# Nanobody swaps against a Cohnella DUF2508 protein

The target was a DUF2508 domain-containing protein from Cohnella, possibly just one domain of it.

Target sequence: MPGKSERDQTAAKMAEIERLTDQIREAERECAVANYRFQMAVGADEVDYAIFAMEAAEKKLSMLLKKAKQLWNAHHEAHEENREVGP

Starting nanobody, numbered sequentially along the chain: EVQLQASGGGFVQPGGSLRLSCAASGYTSDIYLIGWFRQAPGKEREFVSAILTGRSGITYYADSVKGRFTISRDNSKNTVYLQMNSLRAEDTATYYCAPGEAILRVLSGSGDDYWGQGTQVTVSS

Folding the sequences together gives this model.
């Protein structure tokens, strides 16, 4: 199966990008749900829970963004090196 | 789906400053990650900065702008700003803001529908 390694690497990168995109959208929905619960909360316990849920969702977004930045940097470096090779 | 619109661009001399604004054209309550990107003629769109717009307010910057640009949010207006200081000629580009999932769609080569027209920043003497 010649060329399988190169196609596998490209497909794996695209699959990882799609997975992270879905995870970011899901985490944003989690933030929206937690914010809605905060707005509708009655009593200190419900407010505290909503705040913790929002903070957890934001940390998930932060971790996903770090991963996305790493992928962005790797992608950008590869394209800049290829462009600088040619006239 | 929400589209974010960048504004506030203009012409400045090197060393100058500009502040860009990012405003939503729809619902903003479900956008918790906003990023700034830029594209110079003949180059790929590149990441500039991002902010988590919730309680944490965590920010991120590309190495090329760190220390010169500051991303922030006005909680009362639900607007994100990019303060650009010590501007250089290489900062000349069209600047865009976009919601979180668009950050990754740049890598896949899709998602042109997310970007709107952007706002032009030109740094020249």
């Amino acid at each position: 199966m010649p060329g399988k390694s190169e196609r596998d690497q490209t497909a794996a990168k695209m699959a990882e990008i799609e997975r992270l995109t879905d995870q970011i959208r899901e985490a944003e929905r989690e933030c929206a749900v937690a914010n809605y619960r905060f707005q509708m909360a009655v009593g200190a316990d419900e407010v505290d829970y909503a705040i913790f849920a929002m903070e957890a969702a934001e940390k998930k977004l932060s971790m996903l963004l770090k991963k996305a930045k790493q992928l962005w940097n790797a992608h950008h470096e590869a394209h800049e090196e290829n462009r600088e090779v040619g006239p | 789906e929400v589209q974010l619109q960048a504004s506030g661009g203009g012409f400045v001399q090197p060393g100058g400053s500009l502040r860009l604004s990012c405003a939503a054209s729809g619902y903003t309550s479900d956008i918790y990650l906003i990023g700034w990107f830029r594209q110079a003629p003949g180059k790929e769109r590149e990441f500039v900065s991002a902010i988590l717009t919730g309680r944490s307010g965590i920010t991120y910057y590309a190495d090329s702008v760190k220390g010169r640009f500051t991303i922030s949010r006005d909680n009362s207006k639900n607007t994100v700003y990019l303060q650009m200081n010590s501007l250089r000629a290489e900062d000349t580009a069209t600047y865009y803001c976009a919601p979180g999932e668009a950050i990754l769609r740049v890598l896949s080569g899709s998602g042109d529908d997310y970007w709107g027209q952007g706002t032009q920043v030109t740094v020249s003497s």

All structures and binding effects here are computed rather than measured, so they may be mistaken.

## 1. L107W

The predicted effect of L107W, in the binder's CDR3, was roughly neutral. The nanobody found no reliable binding position with either leucine or the bulkier tryptophan, so there were no contacts to compare. The starting design remained the running best.

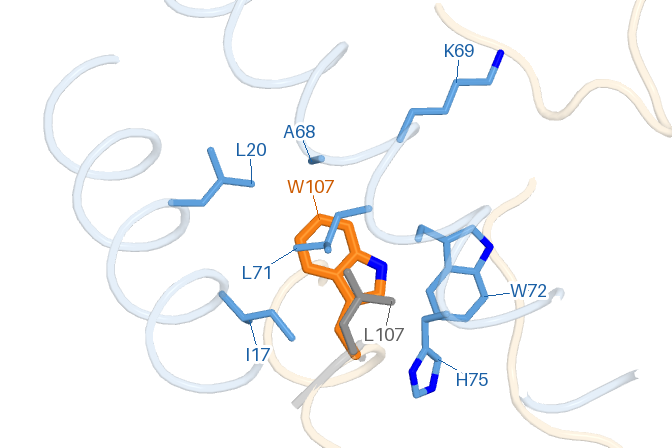
L107W near target I17, L71, W72 and H75, with the old side chain gray, the new one orange and target residues blue. Only one of the repeated predictions is pictured each time, with dashes for its possible hydrogen bonds; some don't hold up in repeat predictions, and the text doesn't count them.

## 2. I31V/V106E

I31V/V106E made little predicted difference and was not kept. It shortened a CDR1 side chain and put a negative charge in CDR3, but the binder's placement stayed uncertain.

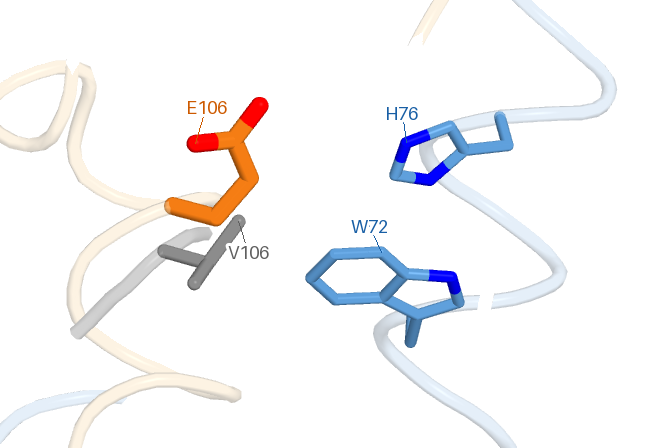
V106E beside target W72 and H76.

## 3. G100H/L107Y

For G100H/L107Y, the predicted effect was negative. Both swaps added aromatic rings with polar groups to CDR3. With no dependable model of the complex before or after, contacts could not explain the decline, and the pair was dropped.

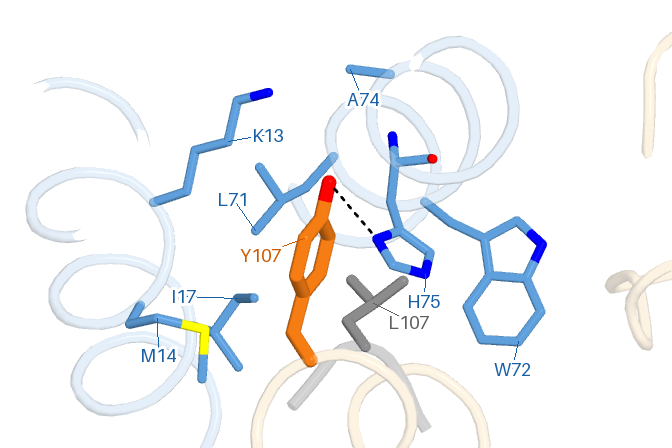
L107Y near target I17, L71, W72 and H75.

## 4. Y32F

Y32F had a positive predicted effect and became the running best. The binder now settled into a credible position, with F32 in CDR1 lying against target C31, A32 and N35. The swap removed only a hydroxyl, so this partly nonpolar patch may prefer a ring with no polar tip to bury.

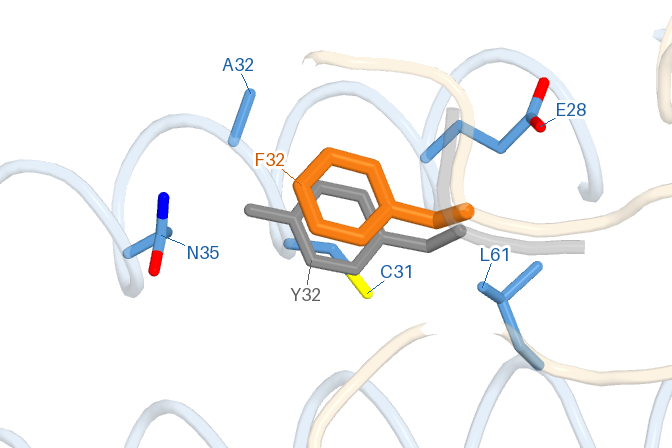
Y32F with target E28, C31, A32 and N35.

## 5. G54L/R55Y

Together, G54L/R55Y gave a positive predicted effect, and both CDR2 swaps were carried forward. Binder G54 had only grazed target E58, whereas leucine rested on C31, N35, M54 and E58. Tyrosine retained the arginine's contact with target M54 and its backbone hydrogen bond to E58, while adding I51 and E55. Binder L52 also came up against E58. Broader coverage of the helical surface probably helped, though the credit could not be divided.

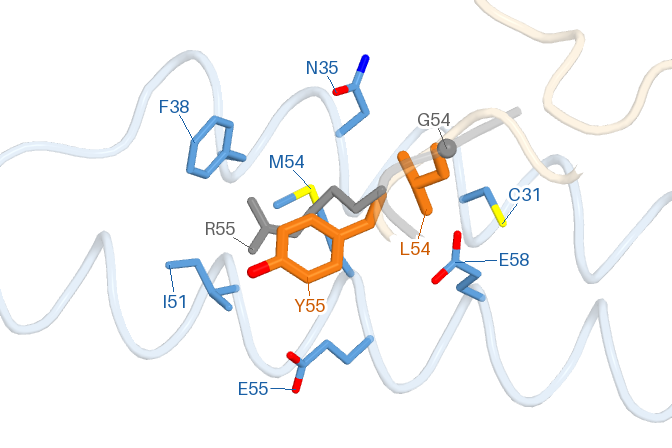
G54L/R55Y among target C31, N35, I51, M54, E55 and E58.

## 6. S56D

The predicted effect of S56D in CDR2 was negative, so serine stayed. It had hydrogen-bonded to target E58 through both backbone and side chain. Aspartate kept only the backbone bond and set one carboxylate beside another, a likely source of repulsion. Elsewhere, binder I58 and V106 gained contact with target E58 and W72 respectively, while binder L107 lost target I17.

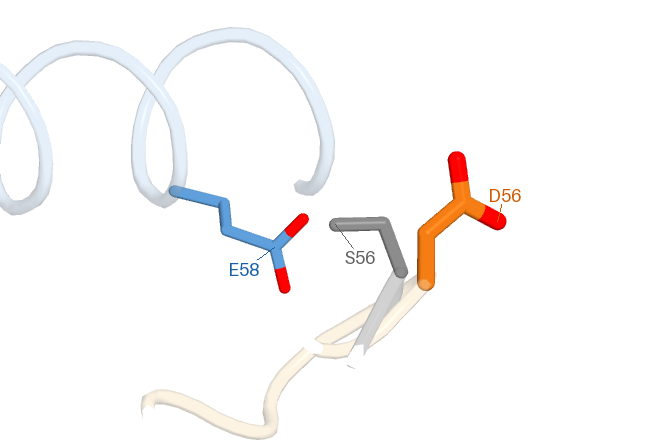
S56D next to target E58.

## 7. L33F/L54Q

L33F/L54Q was strongly negative in the prediction and was discarded. Binder L33 in CDR1 had sat on target L61 and L65, and binder L54 on C31, N35, M54 and E58. Afterward, the nanobody could no longer be placed reliably. Phenylalanine may have crowded the target's leucines, glutamine may have been too polar for its patch, or both.

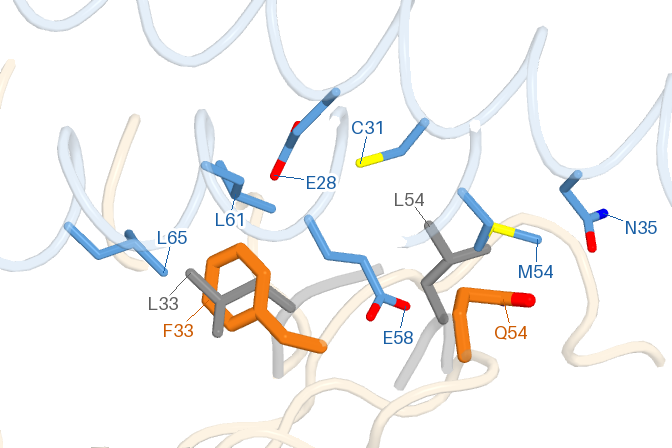
L33F/L54Q with target C31, M54, E58, L61 and L65.

## 8. V106L

With V106L in CDR3, the predicted effect was positive, giving a new running best. Valine had just brushed target W72, while leucine made proper contact. The extra carbon presumably supplied the reach to cover part of that large aromatic side chain.

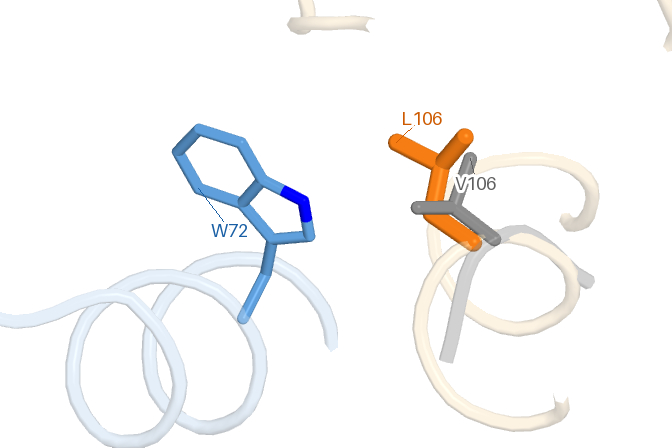
V106L against target W72.

## 9. L33G

L33G produced a large negative predicted effect and was rejected. The binder's leucine had nestled against target L61 and L65 while its backbone hydrogen-bonded to E28. With glycine, no trustworthy binding position remained. Removing the side chain likely emptied a hydrophobic contact and may also have loosened the backbone that made the bond.

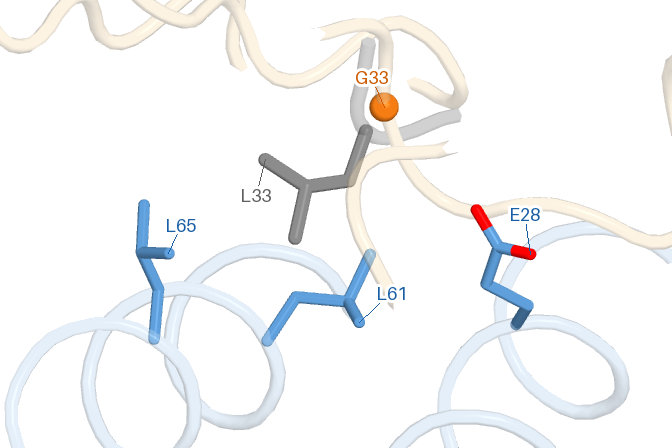
L33G laid onto the earlier design's pose, with target E28, L61 and L65.

## 10. E101T

E101T in CDR3 came out negative in the prediction, and glutamate was retained. Both side chains touched target I24. Threonine removed a like-charge encounter with target E28, and binder L104 gained contact with I24, which both looked helpful. However, binder F32 lost its backbone hydrogen bond to E28. That loss may have mattered more, but the contacts gave no clear answer.

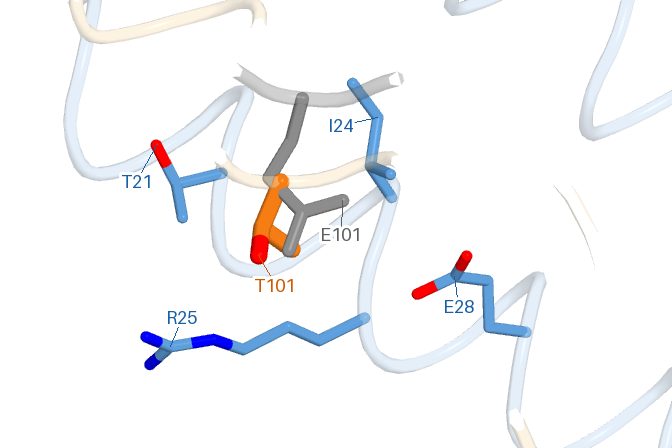
E101T near target I24, R25 and E28.

## 11. F32R/L54I

The prediction for F32R/L54I was sharply negative, and neither swap was kept. Binder F32 had covered target C31, A32 and N35 and made a backbone bond to E28; arginine merely skimmed E28. Isoleucine at binder position 54 still reached target C31 and N35 but lost M54 and E58, including the backbone bond.

Binder F47 and L52 also parted from target K69 and S62, respectively. A new salt bridge from binder D63 to K69 apparently could not make up for so much lost packing.

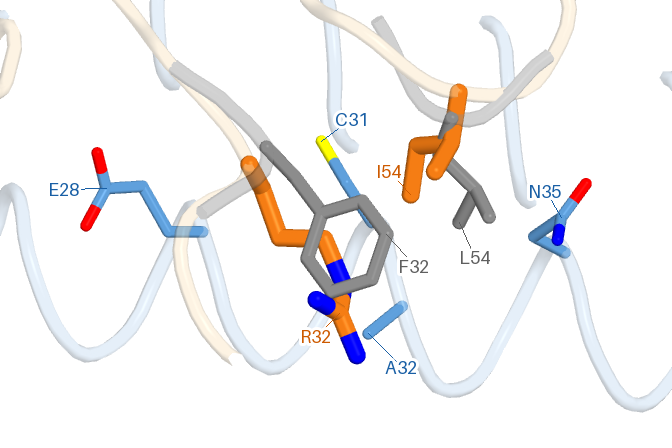
F32R/L54I with target E28, C31, A32 and N35, the old binder laid onto the new pose.

## 12. F32L/L107V

F32L/L107V had a negative predicted effect, leaving the running best unchanged. Leucine at binder position 32 touched target E28, C31 and A32 but lost N35 and the backbone bond to E28. Binder L33, L52 and L54 lost target L61, S62 and M54, respectively.

In CDR3, valine kept the old leucine's contacts with target I17, W72 and H75 and traded L71 for K13, while binder S108 gained I17. The losses thus clustered around CDR1 and CDR2, which cast suspicion on F32L without proving it responsible.

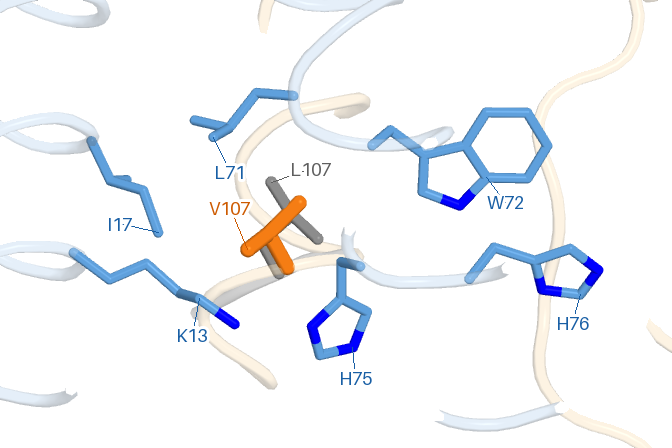
L107V from the F32L/L107V variant, near target K13, I17, L71, W72 and H75.

## 13. L107V

On its own, L107V had a positive predicted effect and joined the running best. Valine preserved the contacts with target I17, L71, W72 and H75 and added K13. Binder S108 met target I17, and framework residue E44 met target H79. A compact hydrophobic side chain may have let the loop seat more snugly. The result also pointed to F32L as the cause of the previous decline.

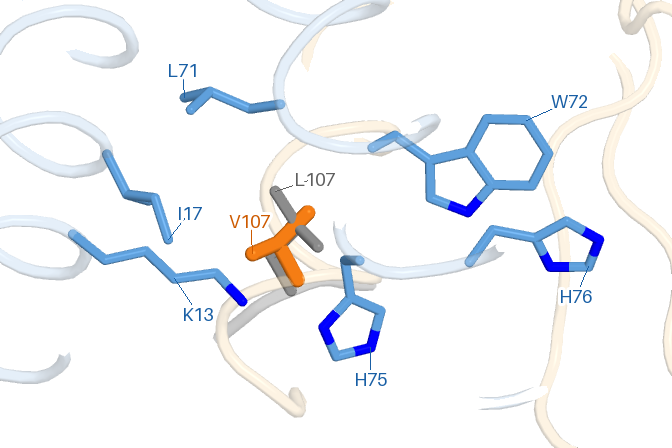
L107V among target K13, I17, L71, W72 and H75.

## 14. L54V/V107N

A large negative predicted effect followed L54V/V107N, which was dropped. Binder L54 had spanned target C31, N35, M54 and E58, and V107 had occupied the site around I17, L71 and W72. The variant had no convincing binding position. Shorter reach at 54 and a polar amide in hydrophobic surroundings at 107 were both plausible causes.

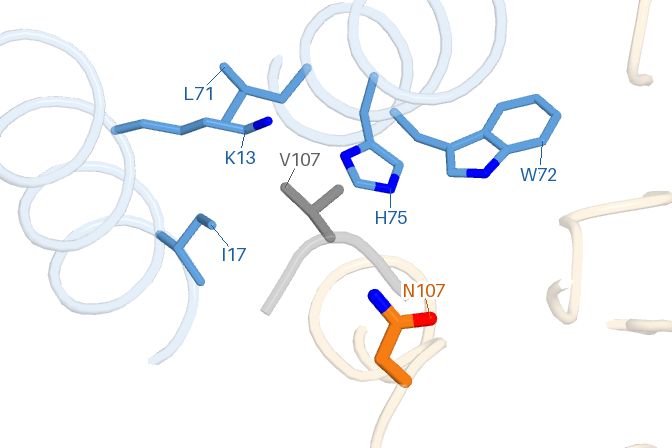
V107N laid onto the earlier design's pose, with target I17, L71, W72 and H75.

## 15. Y55R/L106I

The predicted effect of Y55R/L106I was about neutral, so the running best stood. Arginine, like tyrosine, lay against target I51 and M54 and kept the backbone bond to E58, but it met E55 through a salt bridge instead of packing. Isoleucine contacted target W72, as leucine had. Binder E44 and E101 picked up target H75 and R25, respectively. Both swaps looked like even trades, although opposing effects could have canceled.

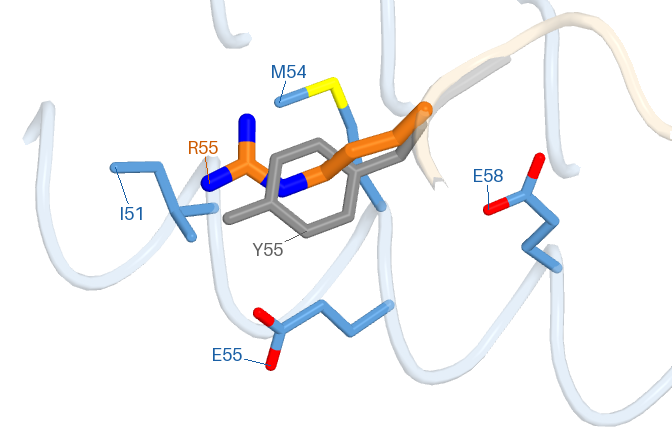
Y55R with target I51, M54, E55 and E58.

## 16. Y55R/L104T

For Y55R/L104T, the predicted effect was heavily negative, and the pair was set aside. Arginine again formed the salt bridge with target E55, though it lost I51. Binder L104 in CDR3 had fitted against target L20, T21 and A68; threonine kept L20 and hydrogen-bonded to T21 but no longer reached A68.

Binder E101 gained target R25, while F47 lost target K69 and W72, and binder L54 lost its backbone bond to E58. Since Y55R had been tolerated in the previous trial, L104T was the likelier cause.

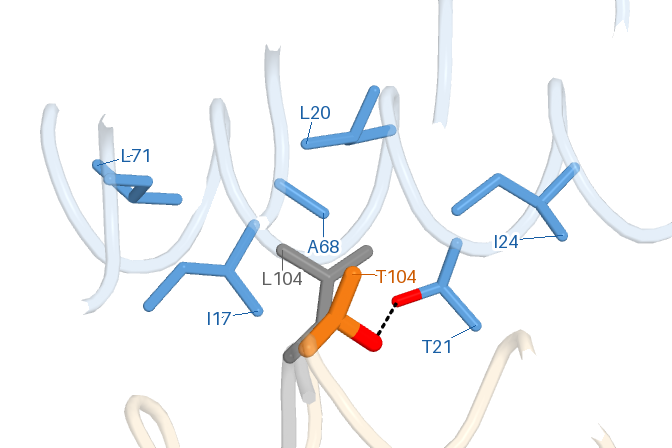
L104T near target L20, T21 and A68.

## 17. L104N

L104N alone was also strongly negative in its predicted effect, so leucine stayed. Without its packing against target L20, T21 and A68, the binder had no well-defined position. Asparagine is close to leucine in size, which suggested that this site needed hydrophobic character as well as volume.

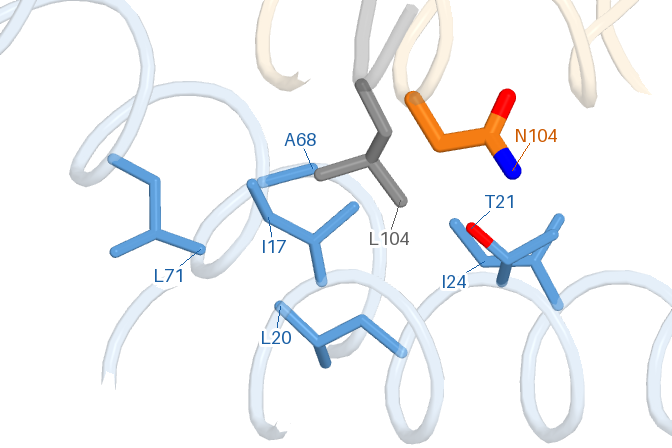
L104N laid onto the earlier design's pose, with target L20, T21 and A68.

## 18. D30G/G100I

D30G/G100I gave a positive predicted effect, and both swaps were kept. In CDR1, binder D30 had lightly touched target E28 and A32, while glycine brushed only E28. In CDR3, G100 had scarcely reached target L65, whereas isoleucine lay against both I24 and L65.

Binder F47 lost target W72, S108 lost I17, and Y61 lost a backbone bond to K69. The added hydrophobic packing, the removal of an acid near target E28, or both may have outweighed those losses.

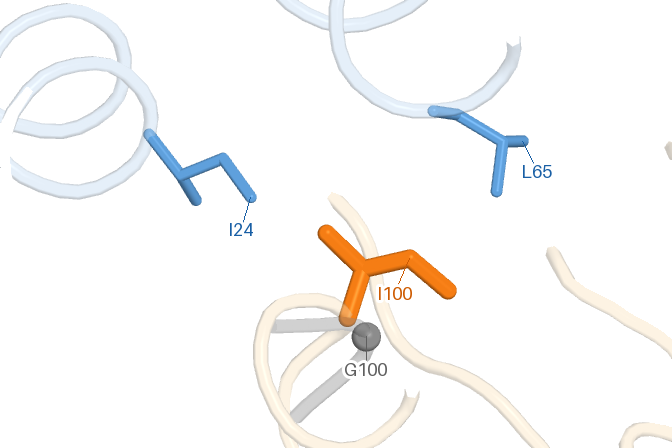
G100I with target I24 and L65.

## What the target wants from a binder

The best design overall carried D30G/Y32F/G54L/R55Y/G100I/V106L/L107V. It had a confidently modelled interface and was predicted to be far better than the start.

Final sequence: EVQLQASGGGFVQPGGSLRLSCAASGYTSGIFLIGWFRQAPGKEREFVSAILTLYSGITYYADSVKGRFTISRDNSKNTVYLQMNSLRAEDTATYYCAPIEAILRLVSGSGDDYWGQGTQVTVSS

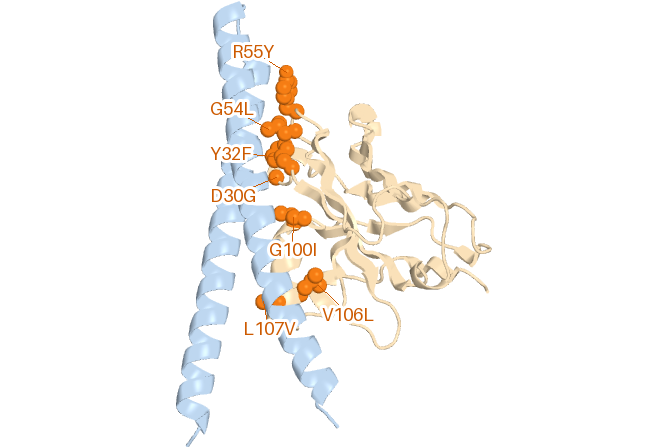
The final complex, with the target pale blue, the binder pale orange and side chains that differ from the start as orange spheres.

The predictions favored well-fitted hydrophobic side chains along the target's helices. In CDR1, that meant phenylalanine at 32 against target C31 and A32, and leucine at 33 on L61 and L65, with both backbones bonding to E28. In CDR2, leucine at 54 reached from target C31 to M54, although it was never varied alone. Tyrosine or possibly arginine suited 55, and serine at 56 offered a neutral hydrogen-bond partner for target E58.

In CDR3, the favored residues were leucine at 104 on target L20, T21 and A68, leucine or perhaps isoleucine at 106 on W72, and compact valine at 107 among I17, L71, W72 and H75. Isoleucine at 100, adopted together with D30G, covered target I24 and L65. Glutamate was preferred to threonine at 101 and ended up in a salt bridge with target R25.

The predictions argued against an acid at binder position 56, glycine at 33, tyrosine or leucine at 32, and polar residues at 104. Variants with a new salt bridge or hydrogen bond still fared poorly when they gave up substantial packing.